The target is a bacterial DUF2442 domain-containing protein: MLASERLLEIKDKYGRKLHRIVPLELDEETLRLVLYLKDGTNLRITEQWLGETLERYSYYWLTSANELKVGWDNAPHHTQVVSFPHHKHIGKQSDVRPSQETSLEQVMLIVLADA

The starting antibody Fv, numbered sequentially along its heavy chain (HC) and light chain (LC), is: VH: EVQLVESGGGLVQPGGSLRLSCAASGFTLSFSSMNWVRQAPGKGLEWVSWILFVFGFSYYADSVKGRFTISRDNAKNSLSLQMNSLRDEDTAVYYCARNPSYRASSEKHVWGQGTTVTVSS VL: DIQMTQSPSSVSASVGDRVTITCRASQGIVDFLAWYQQKPGKAPKFLIYAAGSEVSGVPSRFSGSGSGTDFTLTISSLQPEDFATYYCLQDVDEPWTFGGGTKVEIK

Computed backbone of the complex, before any changes:
Amino acid sequence: MLASERLLEIKDKYGRKLHRIVPLELDEETLRLVLYLKDGTNLRITEQWLGETLERYSYYWLTSANELKVGWDNAPHHTQVVSFPHHKHIGKQSDVRPSQETSLEQVMLIVLADA
Amino acid sequence: EVQLVESGGGLVQPGGSLRLSCAASGFTLSFSSMNWVRQAPGKGLEWVSWILFVFGFSYYADSVKGRFTISRDNAKNSLSLQMNSLRDEDTAVYYCARNPSYRASSEKHVWGQGTTVTVSS
Amino acid sequence: DIQMTQSPSSVSASVGDRVTITCRASQGIVDFLAWYQQKPGKAPKFLIYAAGSEVSGVPSRFSGSGSGTDFTLTISSLQPEDFATYYCLQDVDEPWTFGGGTKVEIK
Repeated sequence: MLASERLLEIKDKYGRKLHRIVPLELDEETLRLVLYLKDGTNLRITEQWLGETLERYSYYWLTSANELKVGWDNAPHHTQVVSFPHHKHIGKQSDVRPSQETSLEQVMLIVLADA
Repeated sequence: EVQLVESGGGLVQPGGSLRLSCAASGFTLSFSSMNWVRQAPGKGLEWVSWILFVFGFSYYADSVKGRFTISRDNAKNSLSLQMNSLRDEDTAVYYCARNPSYRASSEKHVWGQGTTVTVSS
Repeated sequence: DIQMTQSPSSVSASVGDRVTITCRASQGIVDFLAWYQQKPGKAPKFLIYAAGSEVSGVPSRFSGSGSGTDFTLTISSLQPEDFATYYCLQDVDEPWTFGGGTKVEIK
């Protein structure tokens, strides 16, 4: 998927439920966005695509003061986690847990649940 | 292969103007985030400006806001930095850069070689 | 603005030494930290992103760690080509800001 197509897809799916979408970087296969939520939190999105496969992702949900709420990513640093390479960080980057959420769409169900 | 080549540097007096250009090859500027980063002599690096053209979103460092304008020339696939009301502290090597996100490959994280701007009486 | 403080400002070391460079943010930045290497007259070279993730093609002797406010770049066994200035960069909030740099010099 081209990153420009992915951005339009995200805007179509979630734009009405958000305060603002700020693209930071966009090339043919990689995008970096900030989603500002109506509750004042933000979601920092990084995705790297290879064709139709999402190779790498990072979805970091932060307070307005940039404190970590939950960070989801698939960086292959945590071989001990049963969902490897998928994992999440809760409250602190040093807190590492298995993650059932492995896509932006699954993450957005959680992030938007309080909206 | 992705390449960036800066040009337009030179000597200018305080209060003067200068236009830098960055020629891009191997990718389309309209869908890429592009940056200007500068380095004063013997000093560290400073982000000056960035732009994502497809959405008209741009950023400027406070030190240059209102004086510098980042833009693109679609016909030439090039990035420009219009610098007005130049000051001594604007003296630096100016780099054009394509900075991908957290997971970008090294081949897409490209800097130009830089162009030197000297603001001196 | 988020200020990035690097230490030391310079270090003298020999080939084969372990070199540790630190970077401290003026407020929490989670892991939104990159490391760059710059040789004289050259553009910066990207080494590490997300505090500890190695860029493709970077030698394995380079490693990064940390989160929150305190970050470290380690060169496990210094090589002749590693004598350079190293910069950290935070990319959580604009303006994205670099540390002041750490110059690694031959002893």

All structures and binding effects here are computed predictions rather than laboratory measurements.

## Trial 1: HC Asn99

Does changing HC asparagine 99 to alanine make a better or a worse binder? Neither; predicted binding stays comparable. Both side chains only graze the target's Glu25, so the amide seems to contribute little. The starting design remains the current lead.

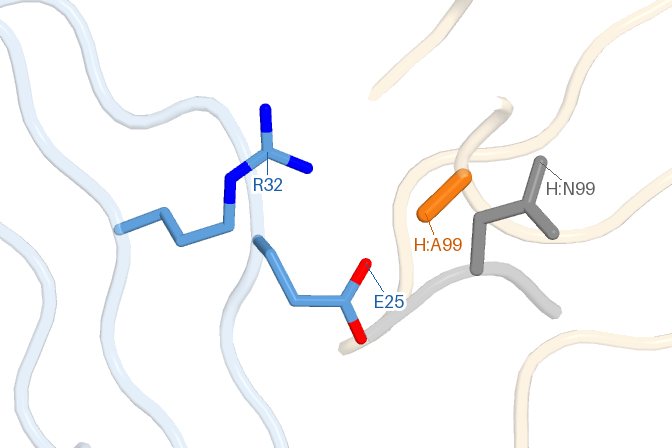
HC asparagine 99 (gray) to alanine (orange), with target Glu25 and Arg32 (blue). In every panel, a dashed line is a polar contact in that particular model; the text follows the consensus of the predictions, so the two can differ.

## Trial 2: HC Arg103 and LC Ser53

Up, down or flat: where do HC arginine 103 to tyrosine and LC serine 53 to asparagine send predicted binding? Up, and both mutations carry forward.

The arginine rests on target Ser58, whereas the tyrosine lies against Thr46, Glu47, Gln48, Arg56 and Tyr57 and hydrogen-bonds through its backbone to Gln48. A neutral ring plausibly suits this strand surface better than another positive charge near Arg56. LC Asn53 preserves a hydrogen bond to target His77, and neither mutation can take sole credit.

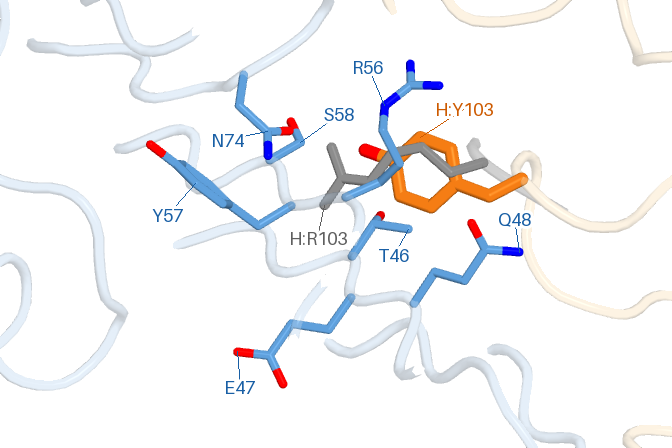
HC arginine 103 to tyrosine, with target Thr46, Gln48, Arg56, Tyr57 and Ser58.

## Trial 3: HC Phe57 and LC Phe32

Any binding penalty from HC phenylalanine 57 to serine plus LC phenylalanine 32 to arginine? Yes, a large predicted one, and no reliable complex emerges. In the current lead, the HC ring covers target Pro23, and the LC ring meets target Arg44 and Tyr60. Both rings are removed, and the new arginine may also repel Arg44.

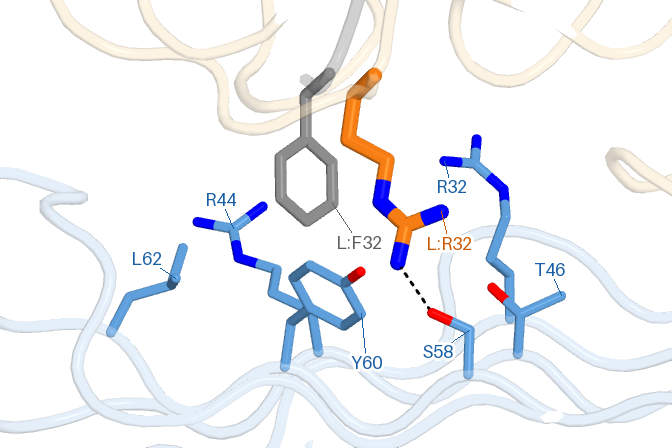
LC phenylalanine 32 to arginine, with target Arg44 and Tyr60.

## Trial 4: HC Phe31, HC Asn99 and LC Phe32

Are HC phenylalanine 31 to histidine, HC asparagine 99 to tyrosine and LC phenylalanine 32 to tryptophan tolerated? No, predicted affinity falls.

The histidine trades packing against target Ser4 for a backbone hydrogen bond with Glu28, and the tyrosine hardly engages. The tryptophan still meets target Arg44 and Tyr60, but LC Val30 loses target Leu68, perhaps because the larger ring nudges its loop.

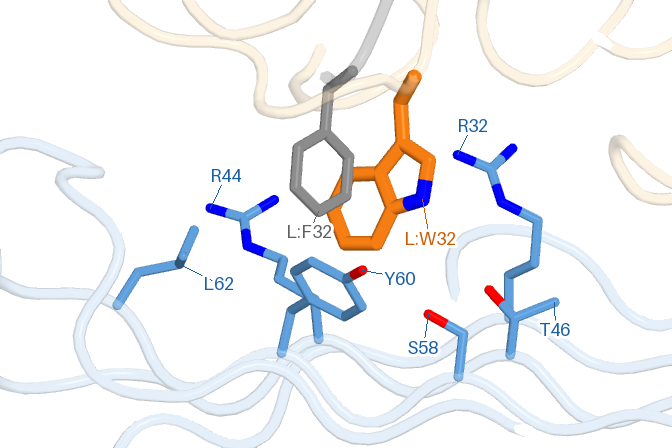
LC phenylalanine 32 to tryptophan, with target Arg44 and Tyr60.

## Trial 5: HC Ser32, Ser33 and Phe57

After HC serine 32 to alanine, serine 33 to isoleucine and phenylalanine 57 to methionine, does the antibody bind more or less avidly? Less avidly, the prediction suggests.

HC Ser33 pairs backbone to backbone with target Leu26. Isoleucine spreads along that strand but loses the bond, the alanine has no lasting contact, and the methionine reaches target Ile21 as well as Pro23. The antibody shifts, and HC Arg98 loses its salt bridge to target Asp27. Extra packing apparently cannot cover these losses.

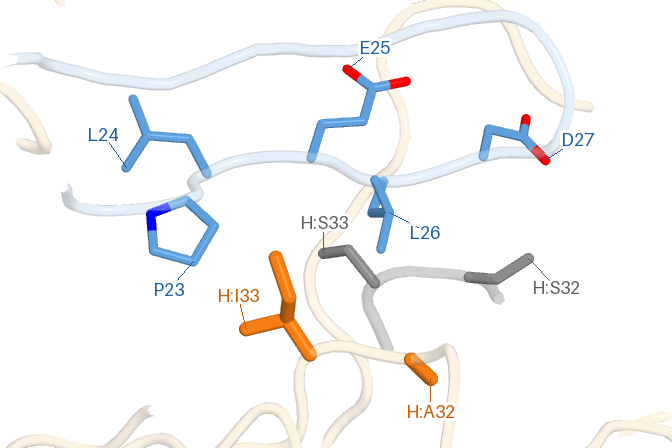
HC serine 33 to isoleucine and serine 32 to alanine, with target Pro23 through Asp27.

## Trial 6: HC Lys108

Is the binder better or worse with HC lysine 108 to arginine? Neither; it is predicted to be comparable, so the lysine stays. Arginine keeps the salt bridge to target Glu29 and adds one to Asp27. That acid already pairs with HC Arg98, which may be why a second partner adds little.

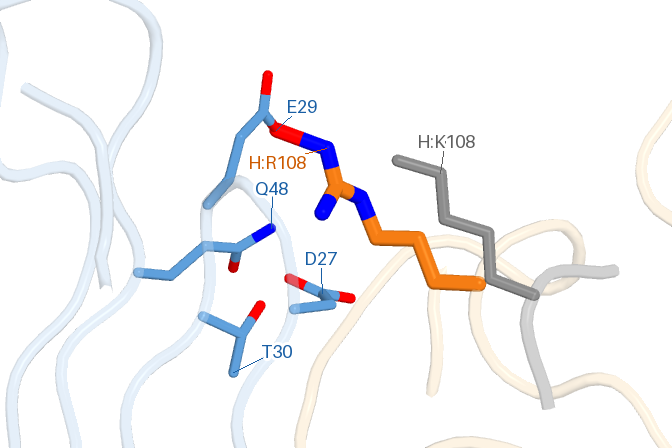
HC lysine 108 to arginine, with target Asp27 and Glu29.

## Trial 7: HC Leu52 and Ala104

Does binding go up, go down or stay flat with HC leucine 52 to tyrosine and alanine 104 to serine? Down, by prediction. The leucine touches target Pro23 and Leu26, while the tyrosine keeps only Leu26, hinting that a long, flat ring fits poorly. The serine also gives up the alanine's faint contacts with target Asp27 and Gln48.

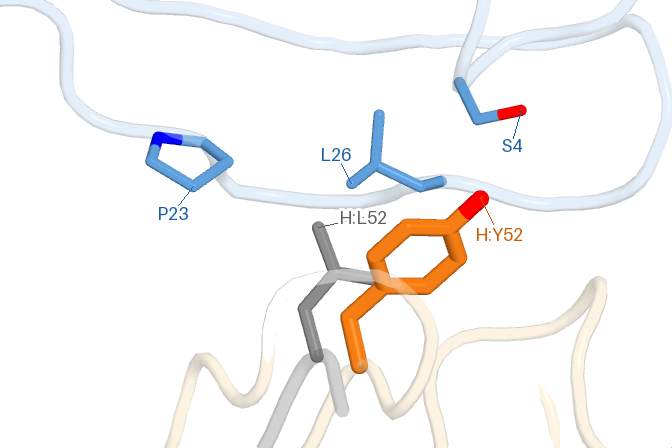
HC leucine 52 to tyrosine, with target Ser4, Pro23 and Leu26.

## Trial 8: HC Phe57, HC Tyr103 and LC Asp91

Is there a penalty for HC phenylalanine 57 to isoleucine, HC tyrosine 103 to serine and LC aspartate 91 to tyrosine? Yes, a steep one is predicted, with no trustworthy binding arrangement. The mutations remove a ring on target Pro23, the ring spanning Thr46 and Tyr57, and a salt bridge to Arg32. Serine is probably too small to replace the tyrosine's packing, though the effects cannot be separated.

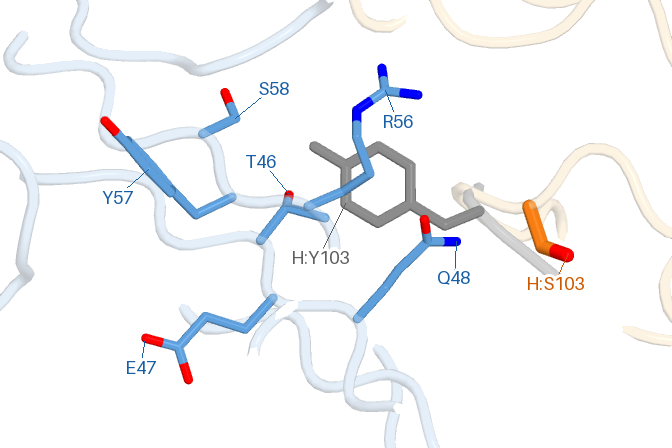
HC tyrosine 103 to serine, with target Thr46, Gln48, Arg56 and Tyr57.

## Trial 9: HC Tyr103

Is HC tyrosine 103 to histidine tolerated without loss of affinity? No, predicted affinity drops sharply. Histidine settles on target Ser58 and Tyr60, abandoning the tyrosine's broad patch and its hydrogen bond to Gln48. This lone mutation shows that the position matters, and suggests that a smaller, more polar ring cannot do the same job.

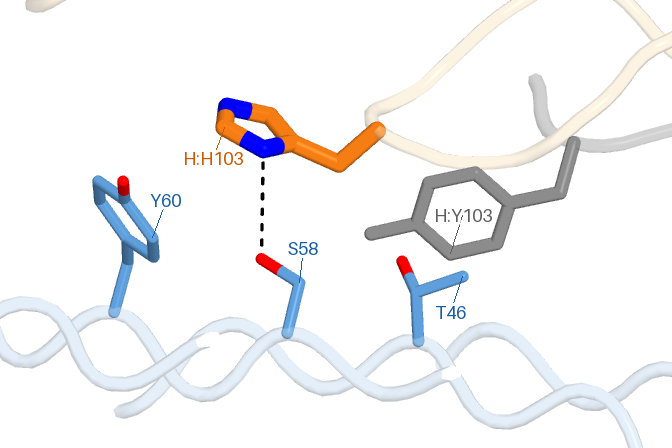
HC tyrosine 103 to histidine, with the old binder overlaid on the new pose beside target Thr46, Ser58 and Tyr60.

## Trial 10: HC Phe31, LC Asp31 and LC Asp93

Is binding more or less avid after HC phenylalanine 31 to isoleucine, LC aspartate 31 to tryptophan and LC aspartate 93 to glutamine? Far less, by prediction, and the antibody cannot be placed reliably.

Beforehand, HC Phe31 touches target Ser4, LC Asp31 hydrogen-bonds to target Gln93, and LC Asp93 pairs with target Arg44 and Asn66. Glutamine cannot keep the salt bridge to Arg44, and tryptophan may crowd Gln93.

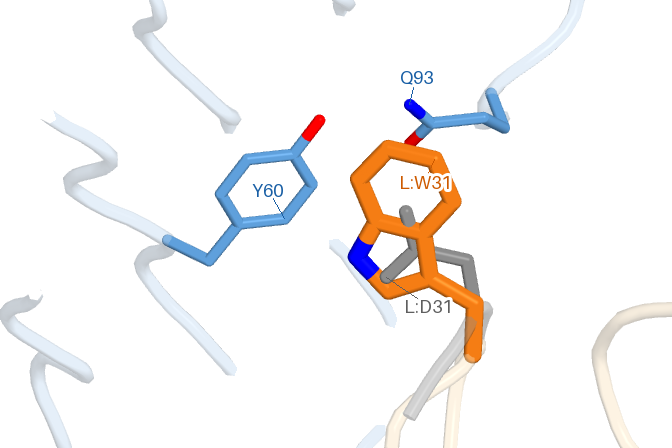
LC aspartate 31 to tryptophan, with target Tyr60 and Gln93.

## Trial 11: HC Phe55 and LC Gly28

Do HC phenylalanine 55 to tyrosine and LC glycine 28 to aspartate give a better or a worse binder? A far worse one is predicted, without a dependable pose. The phenylalanine nestles among target Leu7, Leu8 and Leu26, where a hydroxyl could be costly to bury. The glycine only brushes target Asn66, but replacing it could strain its loop.

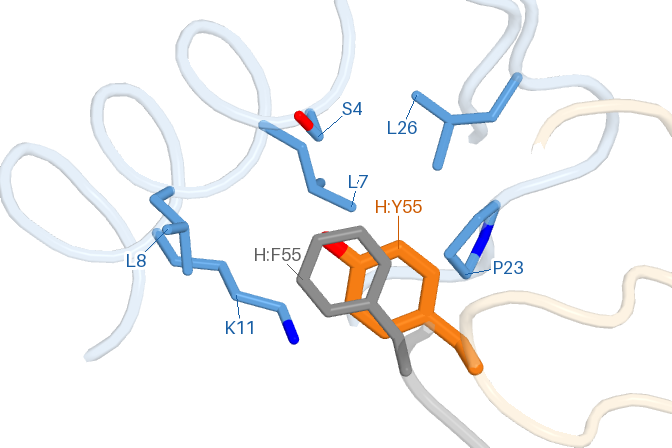
HC phenylalanine 55 to tyrosine, with target Leu7, Leu8 and Leu26.

## Trial 12: HC Ser32, Leu52 and Phe57

Up, down or flat for HC serine 32 to aspartate, leucine 52 to histidine and phenylalanine 57 to tyrosine? Predicted binding goes far down, and no convincing complex forms. Judging from the old contacts, the aspartate brings a like charge near target Asp27, while the other two add polarity at the nonpolar patch of Pro23 and Leu26.

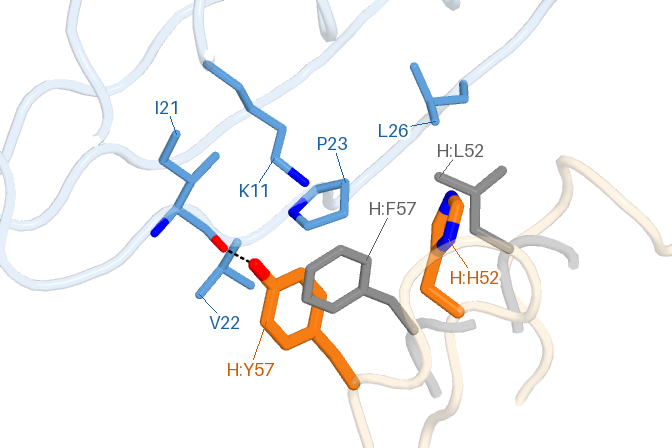
HC phenylalanine 57 to tyrosine and leucine 52 to histidine, with target Pro23 and Leu26.

## Trial 13: HC Leu52

Any binding penalty from HC leucine 52 to isoleucine? None; it is a predicted bonus, and this becomes the current lead.

Isoleucine keeps target Pro23 and Leu26 and adds Leu24 and Glu25. Branching closer to the backbone seems to fit the same hydrophobic bulk more snugly along the strand. The gain comes even though HC Tyr103 loses its hydrogen bond to target Gln48.

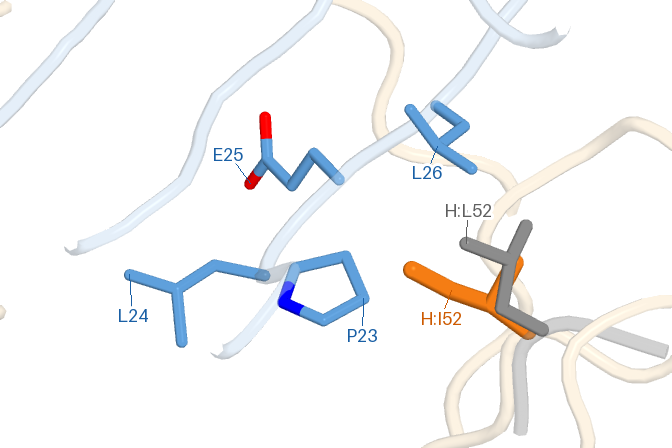
HC leucine 52 to isoleucine, with target Pro23 through Leu26.

## Trial 14: HC Ser33, HC Tyr59 and LC Glu94

Can the antibody tolerate HC serine 33 to glycine, HC tyrosine 59 to isoleucine and LC glutamate 94 to aspartate? No, modelled affinity falls a long way.

Glycine loses the serine's packing against target Glu25 and its backbone bond to Leu26, possibly through added flexibility. The other two positions make glancing contact at most, before or after. Elsewhere, LC Asp91 loosens its hold on target Arg32.

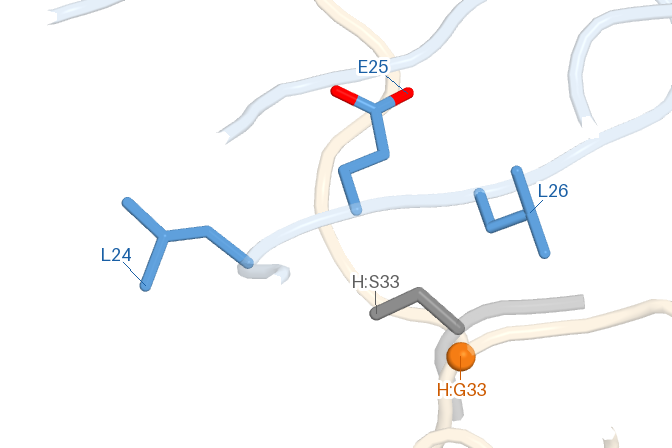
HC serine 33 to glycine, with target Leu24, Glu25 and Leu26.

## Trial 15: HC Tyr102, LC Gly52 and LC Asp91

After HC tyrosine 102 to glycine, LC glycine 52 to serine and LC aspartate 91 to tyrosine, is binding more or less avid? More avid, the prediction suggests, and all three join the current lead.

The contacts do not explain this. Target Arg32 loses its packing with HC Tyr102 and its salt bridge and hydrogen bond with LC Asp91, and the new tyrosine only skims it. LC position 52 has no stable contact either way. LC Tyr91 also appears in trial 8, so a losing combination need not condemn each member.

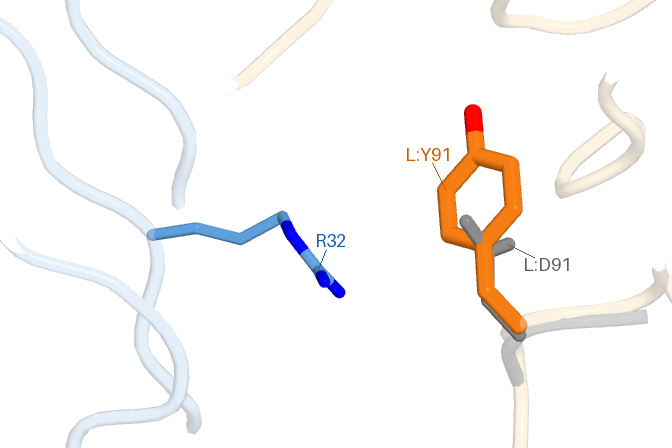
LC aspartate 91 to tyrosine, with target Arg32.

## Trial 16: LC Tyr49

Does LC tyrosine 49 to arginine make the binder better or worse? Worse, by prediction. This framework tyrosine lightly touches target Arg56, so arginine puts two positive charges close together. Repulsion is the likely cost, and HC Tyr103 also loses its contact with Arg56.

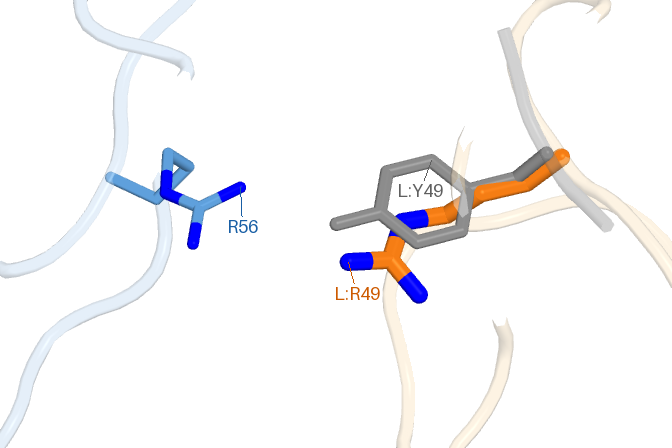
LC tyrosine 49 to arginine, with target Arg56.

## What the target wants

The best design comes from trial 15 and includes the mutations from trials 2 and 13. It has a confidently modelled interface and is predicted to bind far better than the start: VH: EVQLVESGGGLVQPGGSLRLSCAASGFTLSFSSMNWVRQAPGKGLEWVSWIIFVFGFSYYADSVKGRFTISRDNAKNSLSLQMNSLRDEDTAVYYCARNPSGYASSEKHVWGQGTTVTVSS VL: DIQMTQSPSSVSASVGDRVTITCRASQGIVDFLAWYQQKPGKAPKFLIYAASNEVSGVPSRFSGSGSGTDFTLTISSLQPEDFATYYCLQYVDEPWTFGGGTKVEIK

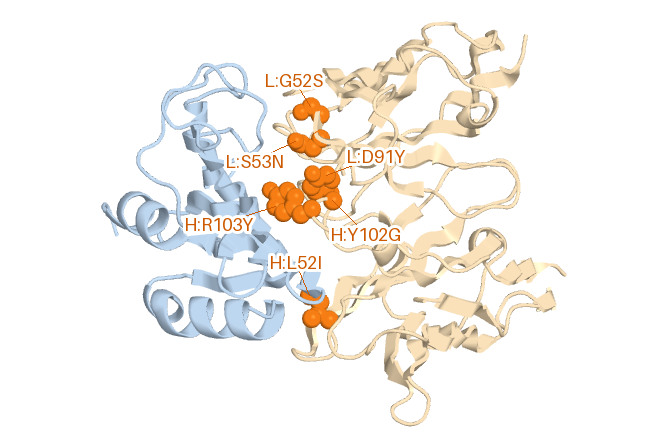
The final complex, with the target pale blue, the binder pale orange and mutated side chains as orange spheres.

The clearest predicted preferences are isoleucine at HC 52, along the target strand from Pro23 to Leu26, and tyrosine at HC 103, across target Thr46, Gln48, Arg56 and Tyr57. Single mutations support both.

Less directly, the predictions favor serine at HC 33 for backbone pairing with target Leu26, and phenylalanines at HC 55, HC 57 and LC 32 to cover the target's leucine cluster, Pro23 and Tyr60, respectively. The best design also keeps complementary polar partners: HC Arg98 and Lys108 by the target's acidic Asp27 and Glu28, LC Asp93 by target Arg44, and LC Asp31 by target Gln93.

The predictions argue against a positive charge beside target Arg56 and a smaller residue at HC 103. Combined mutations also caution against adding polarity to the hydrophobic contacts of HC 52, 55 and 57, or disturbing the backbone pairing at HC 33.